The target is a bacterial HIT domain-containing protein.

Target sequence: MPSVYTRIINGELPGRIVYSDEDTVALLTIAPIRPGHTLVVPRVEIDRWIDLPDDVQSALWLAAAKVGRAIDKAFQPRRVAVIVGGLEVPHTHVHLVPIDNEKQITFAAADHDPDPAALDEAAERIRAALS

Starting nanobody, numbered sequentially along its chain: QVQLVESGGGLVQAEGSLRLSCLVSGDEFDAYSLGWYRQAPGKQREFVARITIGGSIEYADSVRGRFTISKDNSKKTLYLQMGSLQPEDTAVYYCRLLFVMAYWGQGTQVTVSS

Each reported effect rests on a computed assessment of a predicted interface, so neither structures nor outcomes are measured.

The D30G variant shows greatly reduced predicted binding relative to the starting design, which serves as the first reference. Binder Asp30, in CDR1, has no stable contact with the target, yet the variant cannot be placed reliably. The contacts do not explain this.

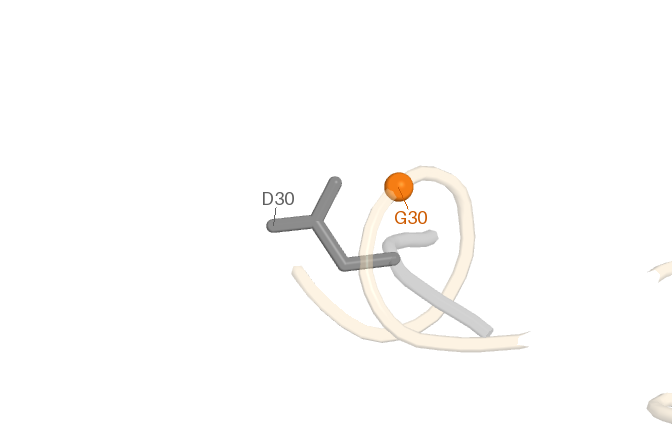
D30G on the reference pose, with no target residue near enough to draw; close-ups show old side chains in gray, new ones in orange and target residues in blue. The close-ups each come from a single predicted structure, whose polar contacts are dashed; the text follows the consensus of the predictions, so the two can differ.

In this model, R50V appears to leave the binder much worse at binding. Binder Arg50, in CDR2, lies against target His112 and forms a salt bridge with target Asp113. Valine is short and uncharged, and no dependable complex emerges, probably because the charge pair is lost.

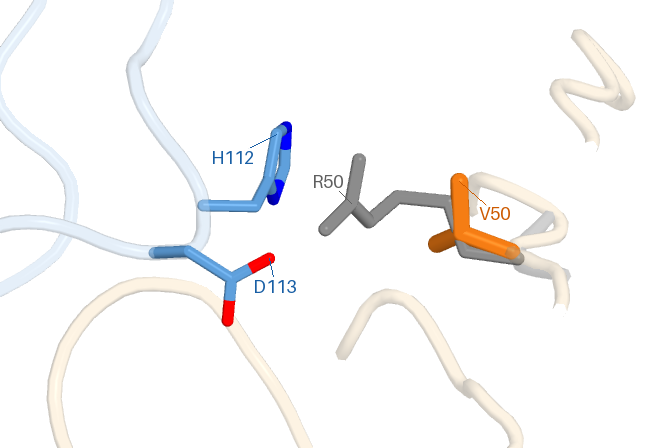
R50V on the reference pose, with target His112 and Asp113.

The F29S+T52I+M101E variant is expected to bind more strongly and becomes the reference. Binder position 29 (CDR1) makes no lasting contact before or after, and Ile52 (CDR2) meets target His112 as threonine did. In CDR3, Met101 rested on target Leu13 and Pro14, whereas Glu101 keeps only Pro14 and neighboring Val100 picks up both. Binder Asp27 gains a salt bridge to target Arg7, while binder Tyr32 and Phe99 leave target Glu88, and Phe99 also leaves target Val89. The gain cannot be assigned to any one edit.

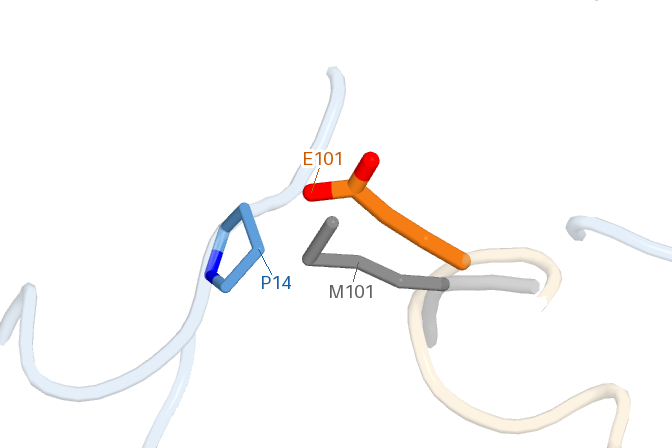
M101E beside target Pro14, with the old binder laid onto the new pose.

On this background, the D30G variant shows greatly improved predicted binding and becomes the reference. Here binder Asp30 sat against target Val4 and hydrogen-bonded to its backbone; glycine only grazes target Val4 and Val89. Binder Asp27 gains a backbone hydrogen bond and closer contact with target Arg7. Removing the side chain may let CDR1 settle toward Arg7, but only in this context, since the same edit harmed the starting design.

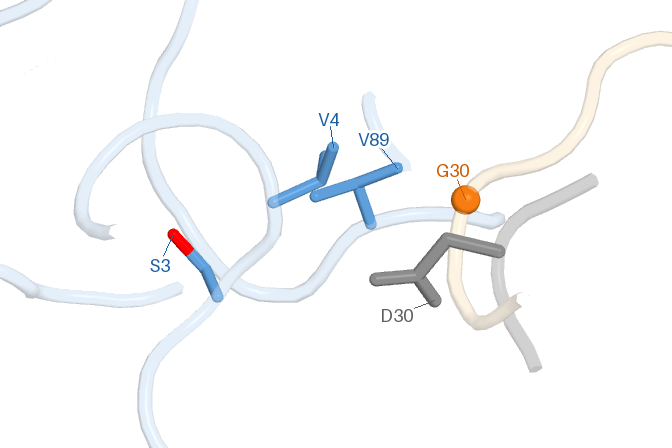
D30G with target Ser3, Val4 and Val89.

G30S appears to leave the modelled binder worse at binding, and Gly30 stays. Serine restores contact with target Val4, but binder Asp27 loses the backbone hydrogen bond and close contact it had gained with target Arg7. As with aspartate, a side chain here seems to come at the expense of the Arg7 interaction.

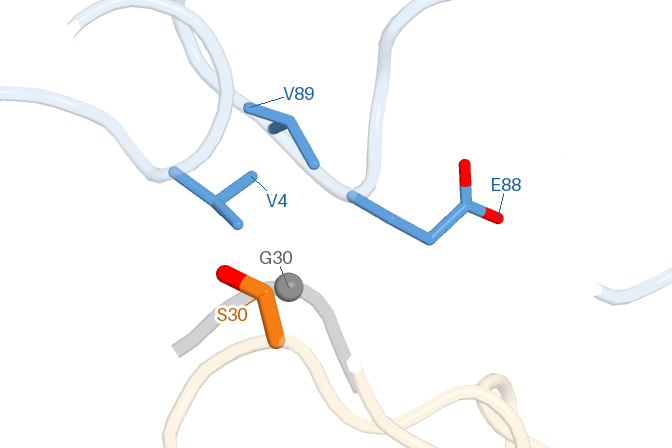
G30S with target Val4, Glu88 and Val89.

The Y32M variant is expected to bind more strongly and becomes the reference. Binder Tyr32, in CDR1, hydrogen-bonded to target Thr29 and lay against target Ile30 and Ala31. Methionine keeps the nonpolar contacts without the hydrogen bond, and binder Asp27 loses its close fit against target Arg7. The contacts alone do not explain the gain, though a flexible chain may suit this patch better than a ring.

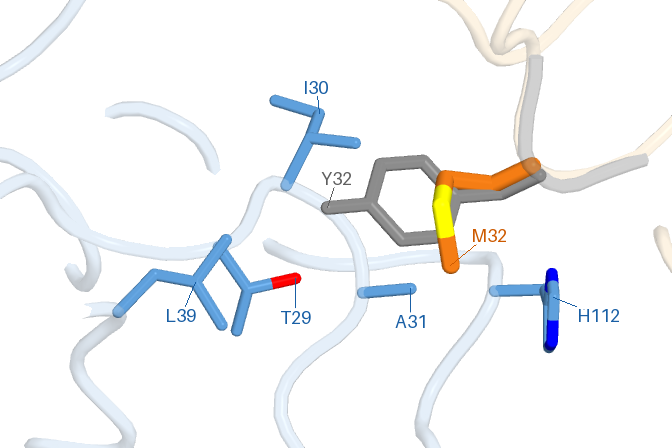
Y32M with target Thr29, Ile30, Ala31, Leu39 and His112.

The S33G variant shows greatly reduced predicted binding and is dropped. Binder Ser33, in CDR1, touches and hydrogen-bonds to target His112. Glycine has no hydroxyl to offer, and the binder's placement becomes uncertain, suggesting that this small polar side chain helps hold the histidine.

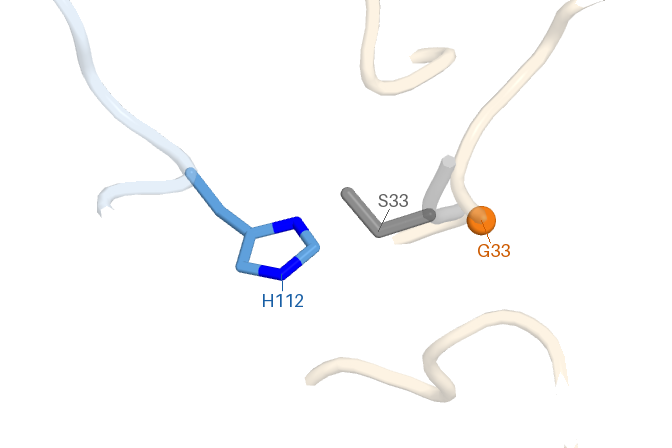
S33G on the reference pose, with target His112.

In this model, E28F+G30D+L34V appears to leave the binder much worse at binding. Binder positions 28 and 34, both in CDR1, make no consistent target contact in either form. Asp30 only brushes target Val4, and the salt bridge from binder Asp27 to target Arg7 disappears. This fits the preference for Gly30 on this background, although the other edits may contribute. None is kept.

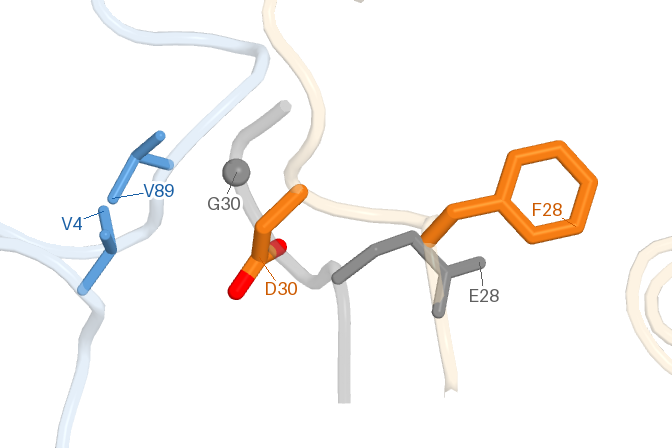
E28F and G30D with target Val4 and Val89.

The I52E+R96K+L98N variant is expected to bind far more weakly than the reference, and no credible binding mode is found. Binder Ile52 and Leu98 (CDR3) both lie against target His112, with Leu98 also reaching target Ile30. Binder Arg96 (CDR3) hydrogen-bonds to the His112 backbone and pairs with target Asp113. The edits make nonpolar contacts polar and remove arginine's branched hydrogen-bonding group, any of which could be responsible.

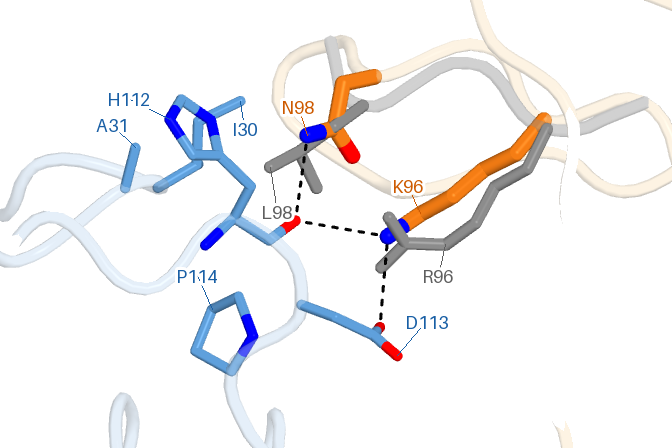
R96K and L98N with target Ile30, Ala31, His112, Asp113 and Pro114.

The E58L variant shows greatly reduced predicted binding and is dropped. Neither side chain at this CDR2 position holds a contact with the target. Nevertheless, target Asp113 loses its hydrogen bond from binder framework residue Tyr37 and its salt bridge with binder Arg50, and binder Met32 leaves target Ala31. Glu58 may act indirectly, perhaps by orienting Arg50.

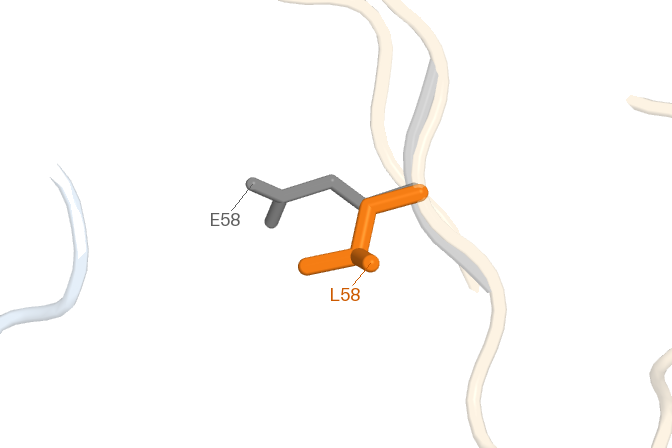
E58L with the old binder laid onto the new pose and no target residue near enough to draw.

I52T+I53R+E101G appears to leave the modelled binder much worse at binding, and the reference stands. In CDR2, Ile52 contacts target His112 and Ile53 contacts target Glu88, while binder Glu101 only skims target Pro14 and Ile30. The variant has no reliable placement, so the separate effects of shrinking position 52, charging position 53 and removing the side chain at 101 cannot be read.

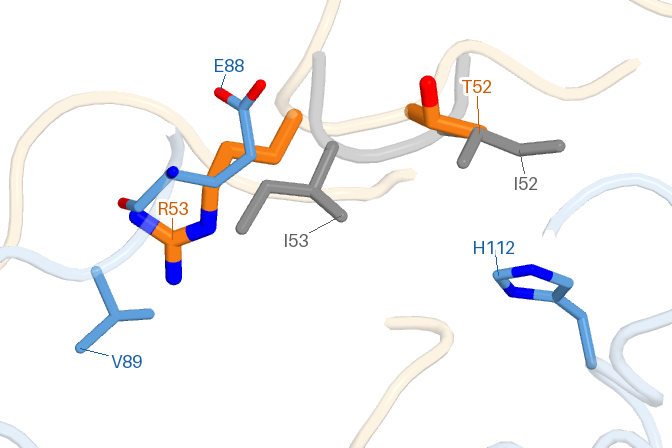
I52T and I53R on the reference pose, with target Glu88, Val89 and His112.

The R50H variant is expected to bind far more weakly than the reference, and its position on the target is unresolved. Histidine is shorter than arginine and mostly neutral, so it is unlikely to maintain the salt bridge to target Asp113 while resting on target His112. Together with valine, it points to a need for reach and positive charge at binder position 50.

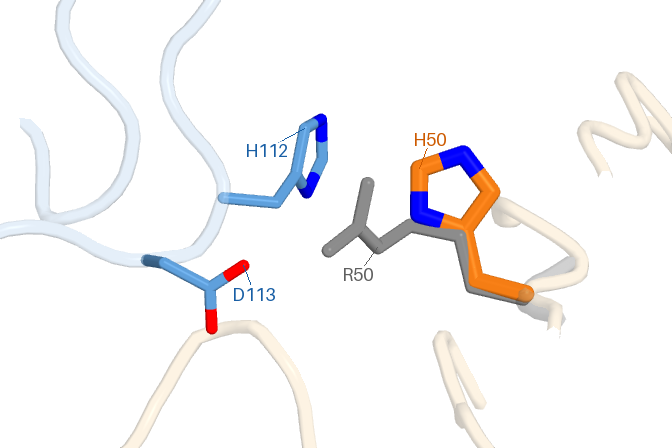
R50H on the reference pose, with target His112 and Asp113.

The E101L variant shows greatly reduced predicted binding and is dropped. Where binder Glu101 hardly met the target, leucine engages target Val4 and Leu13, and the binder shifts. Binder Phe99 gains target Val89, and binder Val100 gains target Val4 and Tyr5. However, binder Asp27 loses its salt bridge to target Arg7, and binder Met32 and Ile53 leave target Ile30 and Glu88, respectively. The new CDR3 contacts resemble those of the starting design with Met101, suggesting that a hydrophobic residue here draws the binder into a less favorable arrangement.

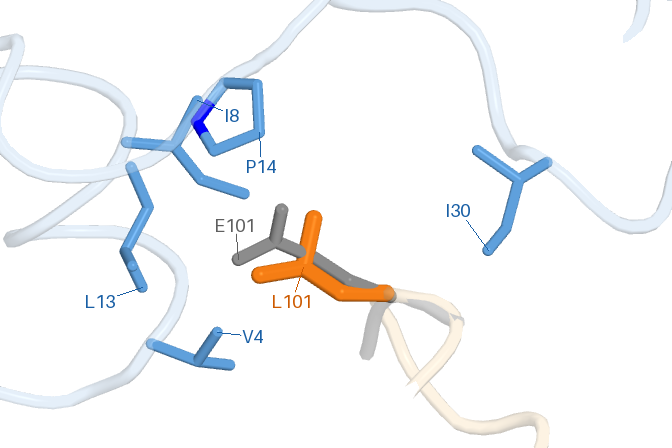
E101L with target Val4, Ile8, Leu13, Pro14 and Ile30, the old binder laid onto the new pose.

In this model, V100F appears to leave the binder much worse at binding, and Val100 stays. This CDR3 valine fits against target Ile8, Leu13 and Pro14. Phenylalanine keeps Leu13 and Pro14 but loses Ile8, and binder Phe99 is parted from Leu13. The ring is probably too bulky for this hydrophobic patch.

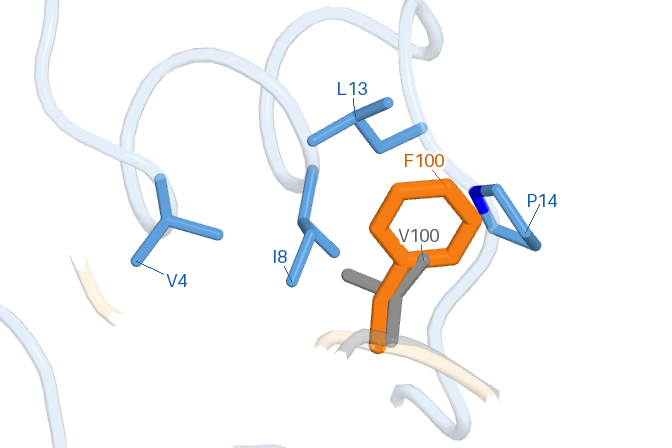
V100F with target Val4, Ile8, Leu13 and Pro14.

The G30D+I53R+E101S variant is expected to bind far more weakly than the reference. Binder Asp30 grazes target Val4, and Ser101 grazes target Ile30. Binder Arg53 lies against target Glu88 as isoleucine did, but forms no salt bridge despite the opposite charges. These small contact changes do not explain the loss, although Asp30 has already been disfavored on a similar background.

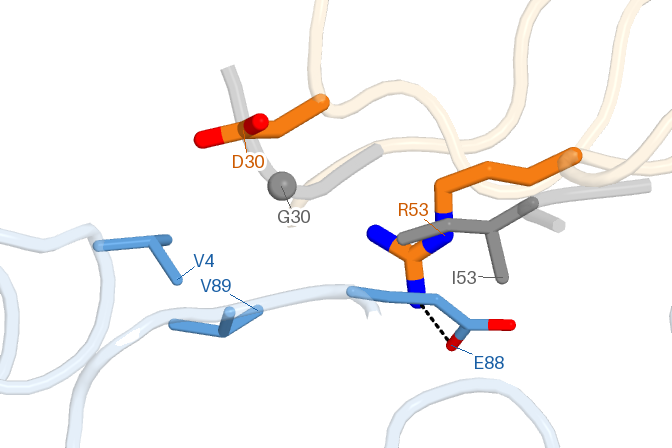
G30D and I53R with target Val4, Glu88 and Val89.

The I52T variant shows greatly reduced predicted binding and no dependable complex. This reversion isolates binder Ile52, whose larger nonpolar side chain probably covers the ring of target His112 better than threonine can. The starting design did bind in the model with Thr52, so the strength of this requirement may depend on the other edits.

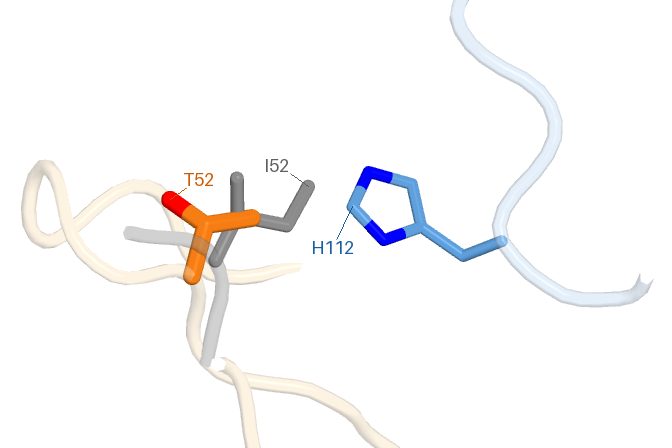
I52T on the reference pose, with target His112.

M32F appears to leave the modelled binder worse at binding, and Met32 stays. Phenylalanine contacts target Ile30 and Ala31 just as methionine does, so the contacts do not separate them. With both tyrosine and phenylalanine behind methionine, the likely drawback is the rigid ring rather than tyrosine's hydroxyl.

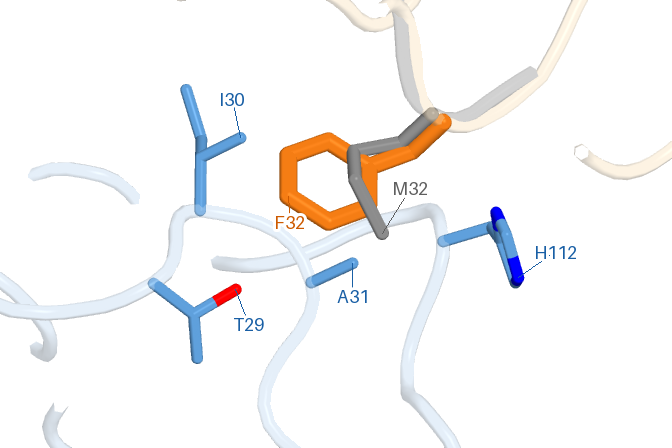
M32F with target Thr29, Ile30, Ala31 and His112.

The S29P+R50N+E58D variant is expected to bind far more weakly than the reference and cannot be placed with confidence. Binder Ser29 only brushed target Val4, and proline would constrain the CDR1 backbone. Asn50 lacks the charge that paired with target Asp113, and Asp58 shortens a side chain that makes no stable target contact. Losing Arg50 could suffice, given the single edits there, but its share is not isolated.

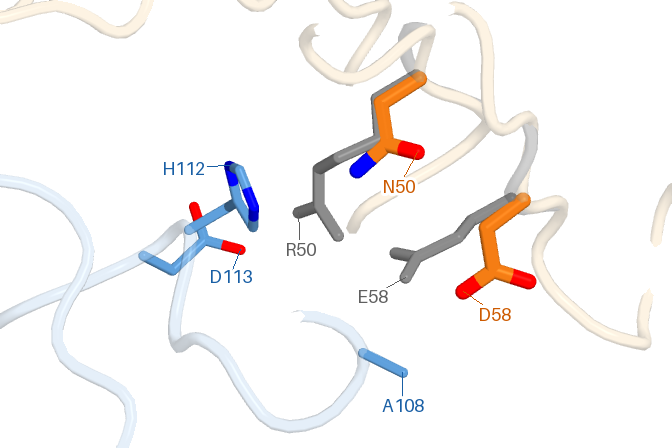
R50N and E58D on the reference pose, with target Ala108, His112 and Asp113.

The best design overall carries F29S+D30G+Y32M+T52I+M101E. It has a confidently modelled interface and is predicted to bind far better than the starting nanobody.

Final sequence: QVQLVESGGGLVQAEGSLRLSCLVSGDESGAMSLGWYRQAPGKQREFVARIIIGGSIEYADSVRGRFTISKDNSKKTLYLQMGSLQPEDTAVYYCRLLFVEAYWGQGTQVTVSS

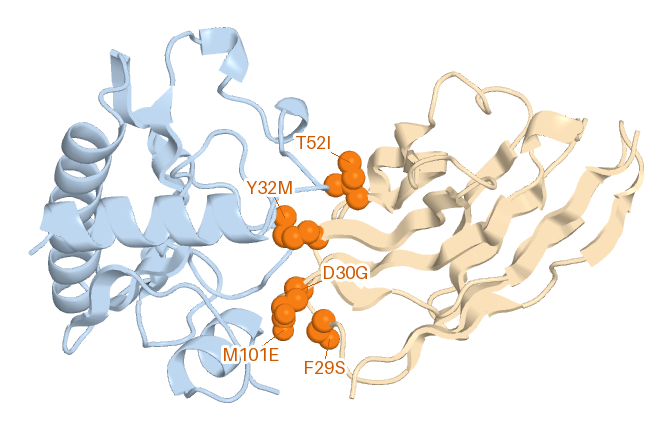
The final complex, with the target in pale blue, the binder in pale orange and side chains that differ from the start as orange spheres.

The predictions favor a binder that surrounds target His112 and Asp113. Around His112, this means a small hydrogen-bonding serine at binder position 33 and nonpolar side chains at Ile52 and Leu98. Asp113 takes salt bridges from binder Arg50 and Arg96 and a hydrogen bond from binder Tyr37, with binder Glu58 apparently giving indirect support. Single edits back the roles of Ser33, Arg50, Ile52 and Glu58, whereas those of Tyr37, Arg96 and Leu98 rest mainly on their contacts.

Elsewhere, the predictions favor a compact valine at binder position 100 against target Ile8, Leu13 and Pro14, with binder Phe99 alongside on target Val4 and Leu13. A flexible methionine at binder position 32 suits target Ile30 and Ala31, and binder Ile53 rests on target Glu88. Binder Asp27 pairs with target Arg7, and once that pairing is present, glycine is preferred at binder position 30. The changes to avoid are short or neutral residues at binder position 50, aromatic rings at 32 and 100, removal of the side chain at 33, threonine at 52, and leucine in place of glutamate at 58 or 101.